Tuning a minibinder against a Roseobacteraceae protein, swap by swap

The target is a large polyvalent protein associated domain-containing protein from Roseobacteraceae, and the sequence used may be just one domain of it. The site spans several beta strands and the loops and helices beside them, mixing aromatic and charged side chains.

Target sequence: MTKRSPIYTATAKAWAAKPGEPVSVGLTDTAKLIRGALKAKFPRTKFSVRTSRFSGGTSIDISWTDGPTAELVDSITGPFQSGGFDGMIDMAFSVGGWLYPDGTAAFRETSGTEGSAGMVPAAAGEPGTDGAIPVRFGGKYVHTRRETTLAHMQRTLTSYAARWPGCPLAEAIKAGEVGVEPGRYGAWEYTGNPGAIRGAVGKGGHYGGDVALSHHAARRMTAA

Starting binder, 63 residues: MKIIKEENVKIVFFESDGAFEYKGKLYRVYRPHKQNGKLHYTFEYKGKKYFKTMRSILKLIDK

The two are predicted to dock like this:
């Protein structure tokens, strides 16, 4: 799984010609890199990767059904995002990246504002380890959206019950007393015995049925 | 799951996929980003994509 990316090869040539500056990787090429990285990591999942240009910026929109959690996908695609603060995690993103020979990426410099480490200047200059070259990716925002099916969520419950024998929630699922249904806001919610749902979550894991189910699905469905 | 409350609406996120209810209808947004000190959401509406504050999104819906 060490196939060299043609985009890396072209980008490395451009950088060698002007090594004091990070190379700009355009929106379309950034999307192609994302597609390749996702196919290599999650070959059985079909991803839609679409680019958009609009008055508020550019975006790369990634969607898929079931398959890996969005957290796992974000770990692969996040370094390709060049835009500002992520309001969900209250952290500033670096505007620069490392591009590796296989077409994967990493954050080149990490910083925060408002209580994080200092700002990351978008400095180039030196090559990274393992053949990494400094780049600026063209997609300002990288968005992920995972759709889950009823069948996927039902399998998630079955897997949970099998992994946690003796747990009250797991026993209720095995007994057919707890199920899953679509809830508000595109969420999934437990159905059935409220006491089994509430009591089974434990003190460290859950804040409600839909939170618990969403969290459980995230942990269970790391697809090949 | 995260909940953001703005402009008298509740925006609920599962991972990066957000939704809110407004005037009896359900709408979807992507996770927000801060710009100029305010949260802005990517919002697809009637075939177009926008990057707007929730206030602007609600005004867009109300037209």
């Amino acid at each position: 799984m060490t196939k060299r990316s043609p985009i890396y090869t072209a980008t490395a040539k451009a950088w060698a010609a002007k090594p004091g500056e990070p190379v700009s990787v355009g929106l379309t090429d950034t999307a192609k890199l994302i597609r390749g990285a996702l196919k290599a990591k999650f070959p059985r999942t079909k991803f839609s990767v679409r680019t958009s240009r609009f008055s508020g910026g550019t975006s790369i929109d990634i969607s898929w059904t079931d398959g890996p959690t969005a957290e796992l996908v974000d770990s692969i695609t996040g370094p390709f995002q060049s835009g500002g603060f992520d309001g969900m995690i209250d952290m500033a993103f670096s505007v620069g990246g490392w591009l590796y020979p296989d077409g994967t990426a990493a954050f080149r410099e990490t910083s925060g504002t408002e209580g994080s480490a200092g700002m990351v200047p978008a400095a180039a200059g030196e090559p990274g380890t393992d053949g990494a070259i400094p780049v600026r990716f063209g997609g300002k925002y990288v968005h992920t959206r995972r759709e889950t099916t009823l069948a996927h969520m039902q399998r998630t419950l079955t897997s949970y019950a099998a992994r946690w024998p003796g747990c009250p929630l797991a026993e209720a699922i095995k007994a057919g007393e707890v199920g899953v249904e679509p809830g508000r806001y595109g969420a999934w919610e437990y159905t059935g015995n409220p006491g089994a749902i509430r009591g089974a979550v434990g003190k460290g894991g859950h804040y409600g049925g839909d939170v618990a189910l969403s969290h459980h699905a995230a942990r269970r469905m790391t697809a090949a | 799951m995260k909940i953001i409350k703005e402009e008298n609406v509740k925006i609920v996120f599962f991972e990066s996929d957000g939704a809110f209810e407004y005037k009896g209808k359900l709408y979807r947004v992507y996770r927000p980003h801060k710009q100029n000190g305010k949260l802005h959401y990517t919002f697809e509406y009637k075939g177009k994509k926008y990057f707007k504050t929730m206030r602007s999104i609600l005004k867009l819906i109300d037209k």

Every structure and binding effect here comes from computation, with nothing measured. Each round makes its swaps in the reference, the best design so far. Swaps always refer to the binder.

Round 1 is p.Phe14Leu/p.Asn36Leu, both in loops. Phe14 rests against the target's Ala187, while Asn36 has no lasting contact. The pair is predicted to be helpful and becomes the reference. Leu14 meets target Gly186 as well as Ala187, and Leu36 stays free. Elsewhere, binder Glu21 gains target Tyr185, and binder Phe51 loses target Phe54. Leucine may fit this patch more closely, but neither swap is tested alone.

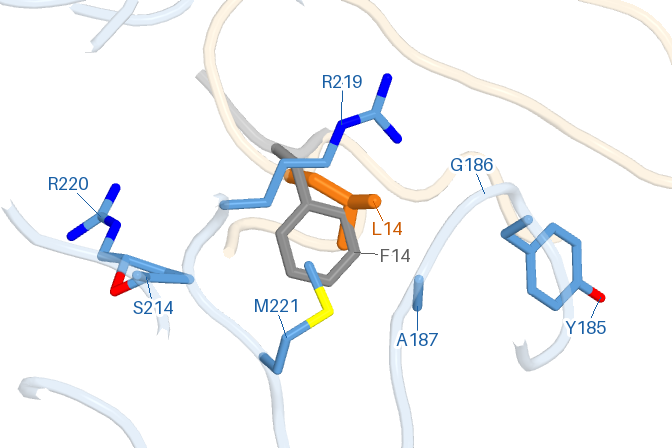
The p.Phe14Leu swap near target Tyr185, Gly186 and Ala187, with the old side chain gray, the new one orange and target residues blue. Throughout, dashed lines are the polar contacts of just the one model drawn; a bond that most other predictions lack is treated as absent in the text.

Round 2, p.Tyr30Phe, removes the hydroxyl from a loop residue lying against the target's His143 and Arg145. The calculation strongly disfavors it, and the binder can no longer be placed reliably. The hydroxyl may suit these polar surroundings, although no hydrogen bond to the target is seen that would explain so large an effect.

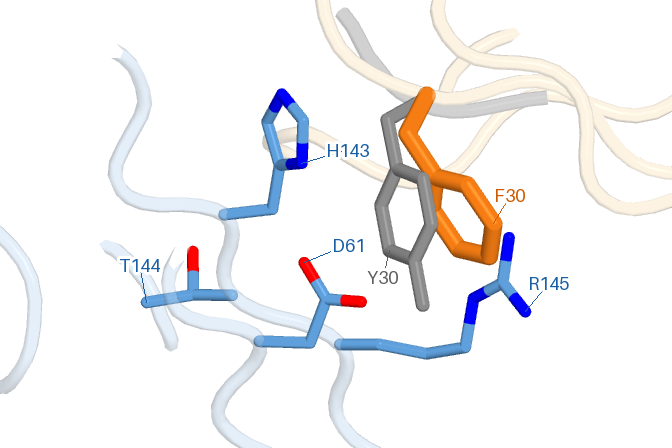
The p.Tyr30Phe swap laid onto the earlier pose, with target Asp61, His143 and Arg145.

In round 3, p.Phe20Lys/p.Phe51Ala replaces two aromatic strand residues. Phe20 only grazes the target's Tyr185, whereas Phe51 sits against its Gly56 and Tyr141. This is predicted to be very harmful, leaving the binding position uncertain. Alanine would give up most of the contact at 51, and lysine at 20 could disturb the binder's own fold.

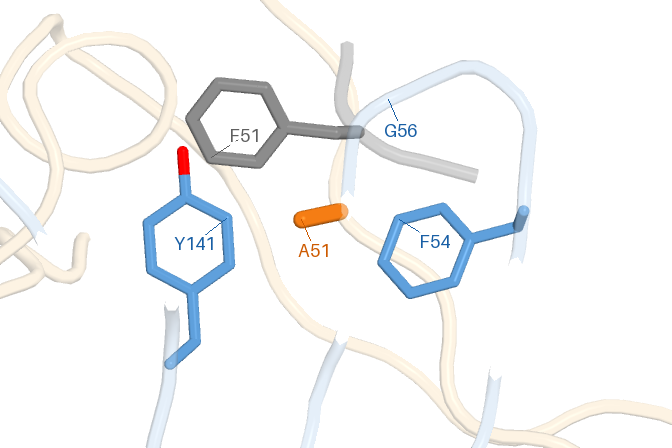
The p.Phe51Ala swap laid onto the earlier pose, with target Phe54, Gly56 and Tyr141.

Round 4 tries p.Phe20Leu/p.Lys49Phe. Phe20 is at the edge of the interface, but Lys49, on a strand, hydrogen-bonds to target Ser52 and Ser59, lies along Phe54 and forms a salt bridge with Asp61. The pair is heavily disfavored by the calculation, and no dependable complex emerges. Phenylalanine cannot make those polar bonds, a likely cost, though the swap at 20 may contribute.

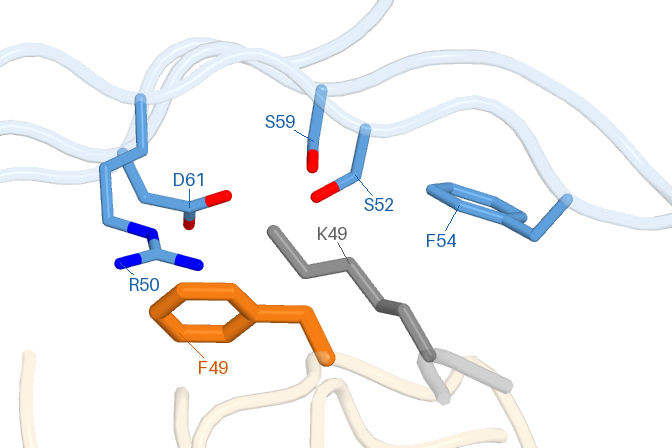
The p.Lys49Phe swap among target Ser52, Phe54, Ser59 and Asp61.

Round 5 pairs the same leucine with another strand swap, p.Phe20Leu/p.His33Thr. The His33 ring touches the target's Phe85 and Tyr141. The result is predicted to be very harmful, with the binder's placement unresolved. Threonine may be too short to reach those rings. However, every variant lacking Phe20 has fared badly, so that position could also be responsible.

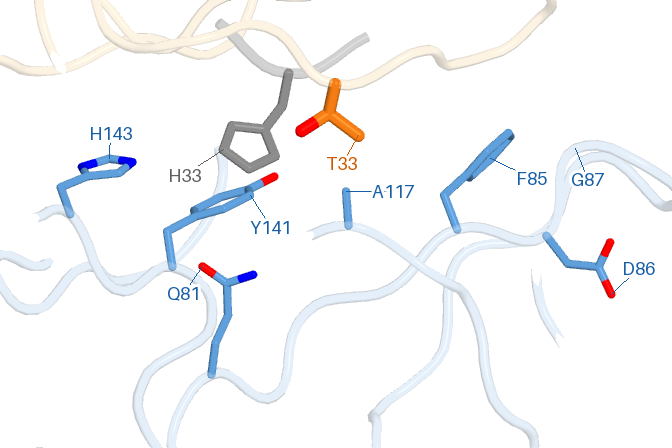
The p.His33Thr swap near target Gln81, Phe85 and Tyr141.

Round 6 is p.Ala19Gly/p.Arg31His. Ala19, on a strand, touches target Tyr185. Arg31, in a loop, makes salt bridges to target Asp74 and Asp86 and contacts Met88. The calculation strongly disfavors the combination and finds no convincing arrangement. Histidine is shorter than arginine and mostly neutral, so it probably loses the bridges, while glycine may loosen the strand.

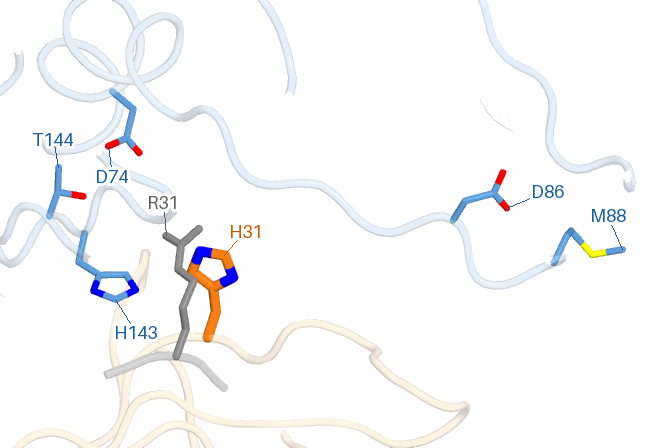
The p.Arg31His swap near target Asp74, Asp86 and Met88.

Round 7 reverses a charge with p.Arg28Glu. This strand arginine forms a salt bridge with the target's Glu147, while lying against its like-charged Arg145. The swap is predicted to be very harmful, and the docking becomes unreliable. Glutamate might complement Arg145, but it would also face Glu147, and that repulsion may matter more.

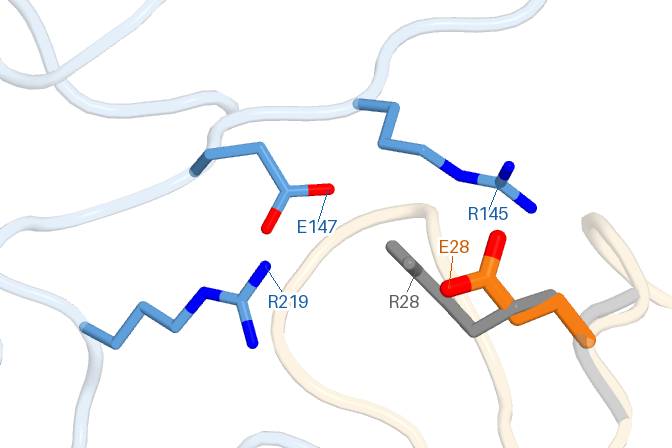
The p.Arg28Glu swap laid onto the earlier pose, with target Arg145 and Glu147.

In round 8, p.Lys34Ala shortens a strand residue that leans on target Phe85. It is disfavored by the calculation, though less severely. Ala34 merely brushes target Phe85 and Gly87, and a salt bridge from binder Glu15 to target Arg146 disappears. Lysine's long carbon chain probably covers the ring better than a methyl group can.

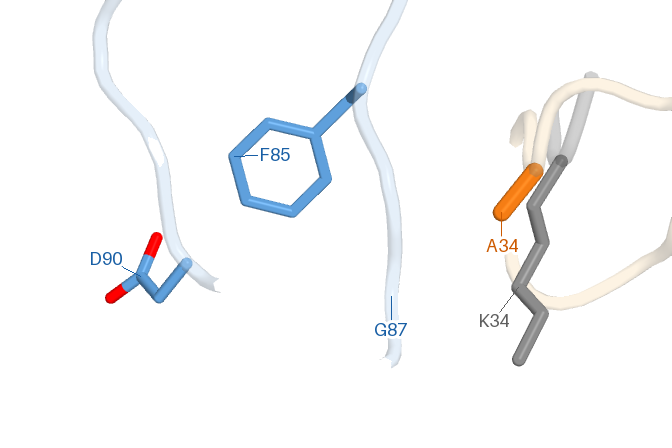
The p.Lys34Ala swap beside target Phe85, Gly87 and Asp90.

Round 9, p.Leu39Ile, alters a strand residue in faint contact with target Gly87. The swap is predicted to be helpful and joins the reference. Ile39 has no persistent contact with the target, so the interface does not explain the gain. Beta-branched side chains generally suit strands, and this one may steady the binder.

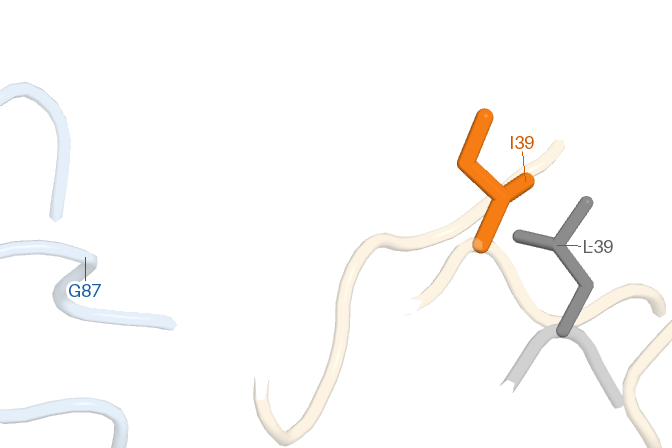
The p.Leu39Ile swap near target Gly87.

Round 10 is p.Lys49Arg, which keeps the charge of the residue bonded to target Ser52, Ser59 and Asp61. The calculation disfavors it by a wide margin. Arg49 retains the contacts with Ser52, Phe54 and Asp61 but loses the hydrogen bond to Ser59. Charge alone appears insufficient: lysine's compact amino group may fit between the serines better than arginine's broad, flat tip.

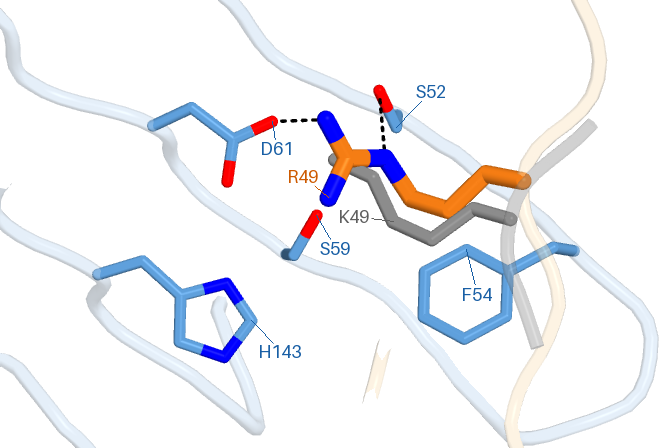
The p.Lys49Arg swap among target Ser52, Phe54, Ser59 and Asp61.

Round 11 brings p.Ser16Trp/p.Leu26Ile. Ser16, in a loop, hydrogen-bonds to both the backbone and side chain of target Thr144, and Leu26, on a strand, rests on target Tyr185. Together the swaps are predicted to be very harmful, and no trustworthy pose results. Tryptophan probably crowds a snug polar spot, though isoleucine's share is unknown.

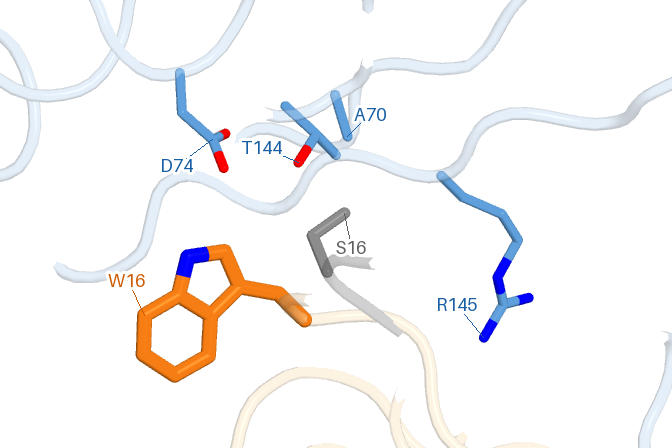
The p.Ser16Trp swap laid onto the earlier pose, with target Asp74, Thr144 and Arg145.

In round 12, p.Ala19Leu enlarges the small side chain touching target Tyr185. It is strongly disfavored by the calculation, which cannot settle where the binder sits. More hydrophobic surface is no sure gain beside an aromatic ring, and leucine's branched shape may fit poorly here.

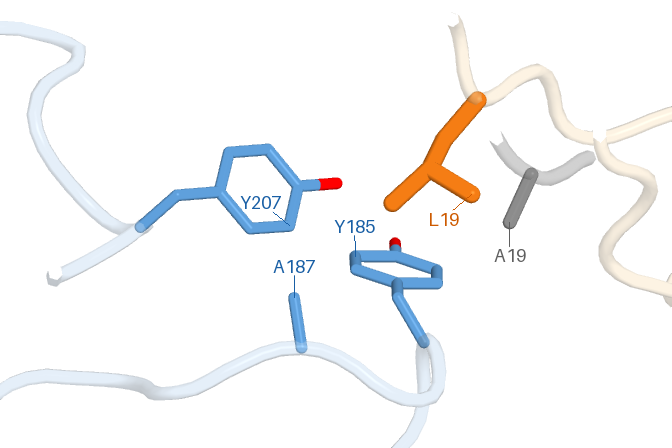
The p.Ala19Leu swap near target Tyr185, Ala187 and Tyr207.

Round 13 is p.Glu15Tyr/p.Tyr50Ile. Glu15, in a loop, hydrogen-bonds to the backbone of target Ala70 and forms a salt bridge with target Arg146. Tyr50, on a strand, just skims target Phe54. The pair is predicted to be very harmful, leaving the complex ill-defined. Losing the glutamate's charge is a plausible cause, but the swaps are not separated.

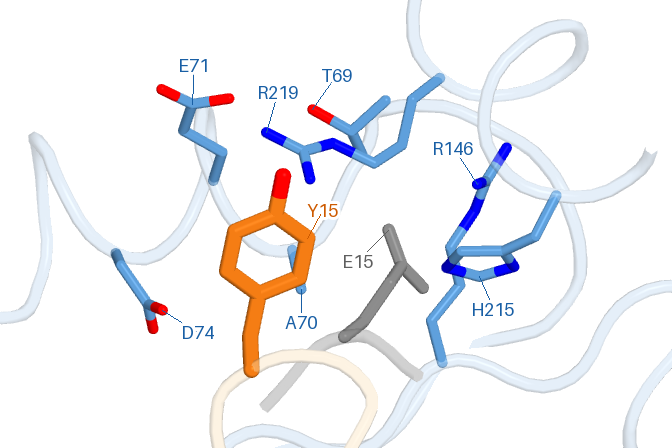
The p.Glu15Tyr swap laid onto the earlier pose, with target Ala70, Glu71 and Arg146.

Round 14 tests p.Gly37Lys/p.Phe51Tyr. The loop backbone at Gly37 hydrogen-bonds to target Asp90, and Phe51 lies against target Gly56 and Tyr141. The calculation heavily disfavors this and yields no reliable placement. The loop may need glycine's flexibility, or the added hydroxyl at 51 may lack room.

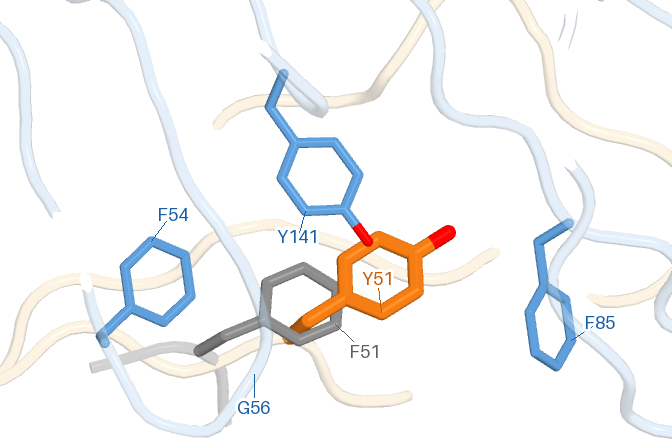
The p.Phe51Tyr swap near target Phe54, Gly56 and Tyr141.

Round 15, p.Ala19Arg/p.Arg28His, changes two strand positions. Ala19 touches target Tyr185, while Arg28 bridges to target Glu147 from beside Arg145. The pair is favored by the calculation and becomes the reference. Arg19 takes over the Glu147 salt bridge and still touches Tyr185, although it too is near Arg145. His28 now hydrogen-bonds to Arg145, and binder Ser16 loses some contact with target Thr144 but keeps its hydrogen bonds. Moving the charge seems to give both Arg145 and Glu147 a partner, though neither swap can be credited alone. Given round 12, shape and charge probably matter more than size at 19.

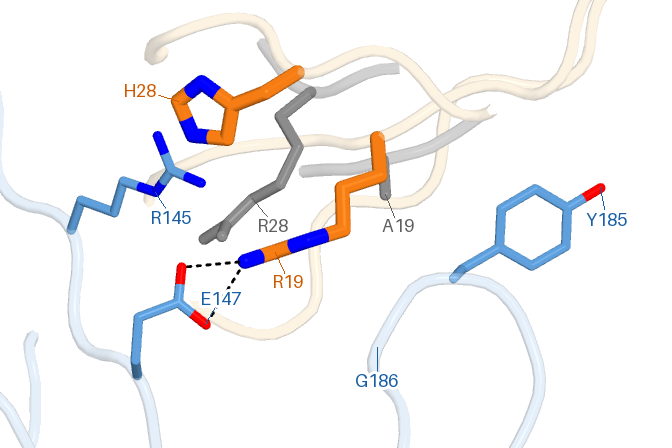
The p.Ala19Arg/p.Arg28His swaps with target Arg145, Glu147 and Tyr185.

Round 16 is p.Asp17Glu/p.Arg31Leu, both in loops. Asp17 forms a salt bridge with target Arg145. Arg31 now pairs with target Asp74 and hydrogen-bonds to Thr144 and the Val142 backbone. The swaps are predicted to be very harmful. Glu17 keeps its bridge but comes close to target Glu147, and Leu31 holds no steady contact. The binder shifts, gaining some contacts but losing those from its Leu14 to Gly186, Lys49 to Ser52 (the hydrogen bond) and Phe51 to Gly56. The missing arginine and the new repulsion may both contribute.

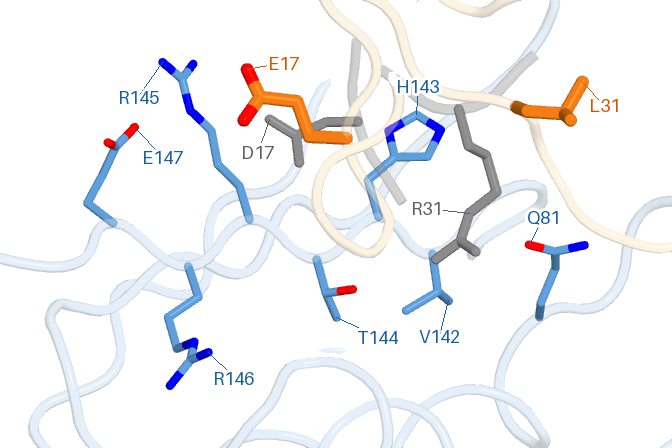
The p.Asp17Glu/p.Arg31Leu swaps with target Val142, Thr144, Arg145 and Glu147.

Round 17, p.Asp17Lys/p.Arg19Pro, replaces the binder's salt-bridge partners for target Arg145 and Glu147, respectively. It is strongly disfavored by the calculation, with no clear binding position. Lysine would put a positive charge against Arg145, while proline cannot bridge to Glu147 and tends to break strands.

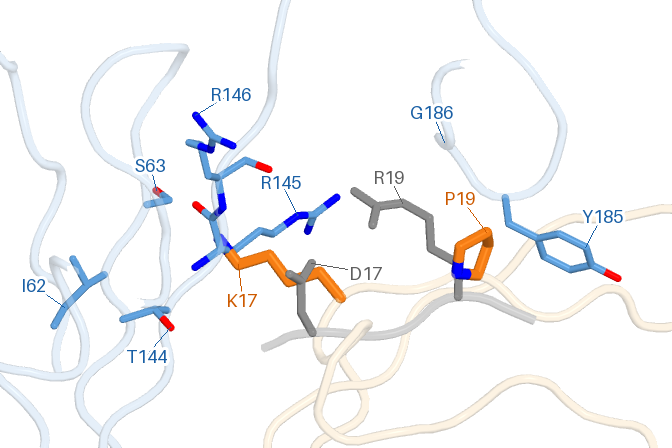
The p.Asp17Lys/p.Arg19Pro swaps laid onto the earlier pose, with target Arg145, Arg146 and Tyr185.

The best design is the one from round 15, carrying p.Phe14Leu/p.Ala19Arg/p.Arg28His/p.Asn36Leu/p.Leu39Ile. The calculation favors it far above the start and models its interface with confidence.

Final binder: MKIIKEENVKIVFLESDGRFEYKGKLYHVYRPHKQLGKIHYTFEYKGKKYFKTMRSILKLIDK

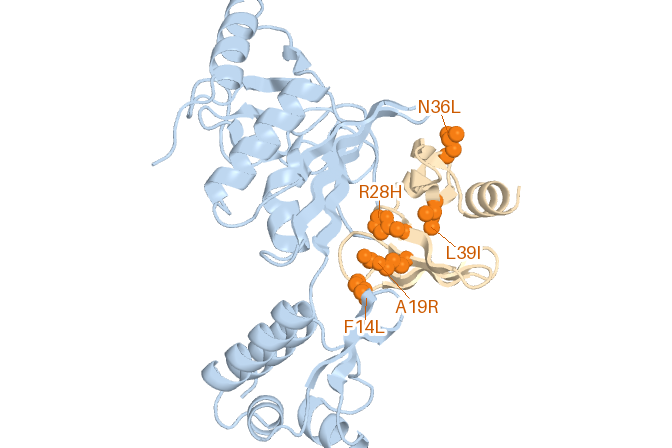
The final complex, with the target pale blue, the binder pale orange and side chains that differ from the start as orange spheres.

The predictions favor a binder that matches the polar groups along the target's stretch from Val142 to Glu147. In the binder, that means a small hydrogen-bonding Ser16 at Thr144, acidic Glu15 and Asp17 at Arg146 and Arg145, and Arg19 at Glu147 together with His28 at Arg145. Tyr30 lies across His143 and Arg145, and long, positive Arg31 reaches Asp74. The target's Ser52, Ser59 and Asp61 are best served by lysine at binder position 49.

Around this center, the models favor nonpolar contact: binder Leu14 against Gly186, Ala187 and Tyr207, Val12 and Leu26 against Tyr185, and the rings of His33 and Phe51 against Tyr141. Isoleucine is preferred at 39, off the interface.

The clearest things to avoid, each predicted from a lone swap, are phenylalanine at 30, arginine at 49, glutamate at 28, leucine at 19 and alanine at 34. Paired swaps also advise caution at 15, 16, 17, 20, 31 and 51. Against this target, even a conservative swap can carry a large predicted cost.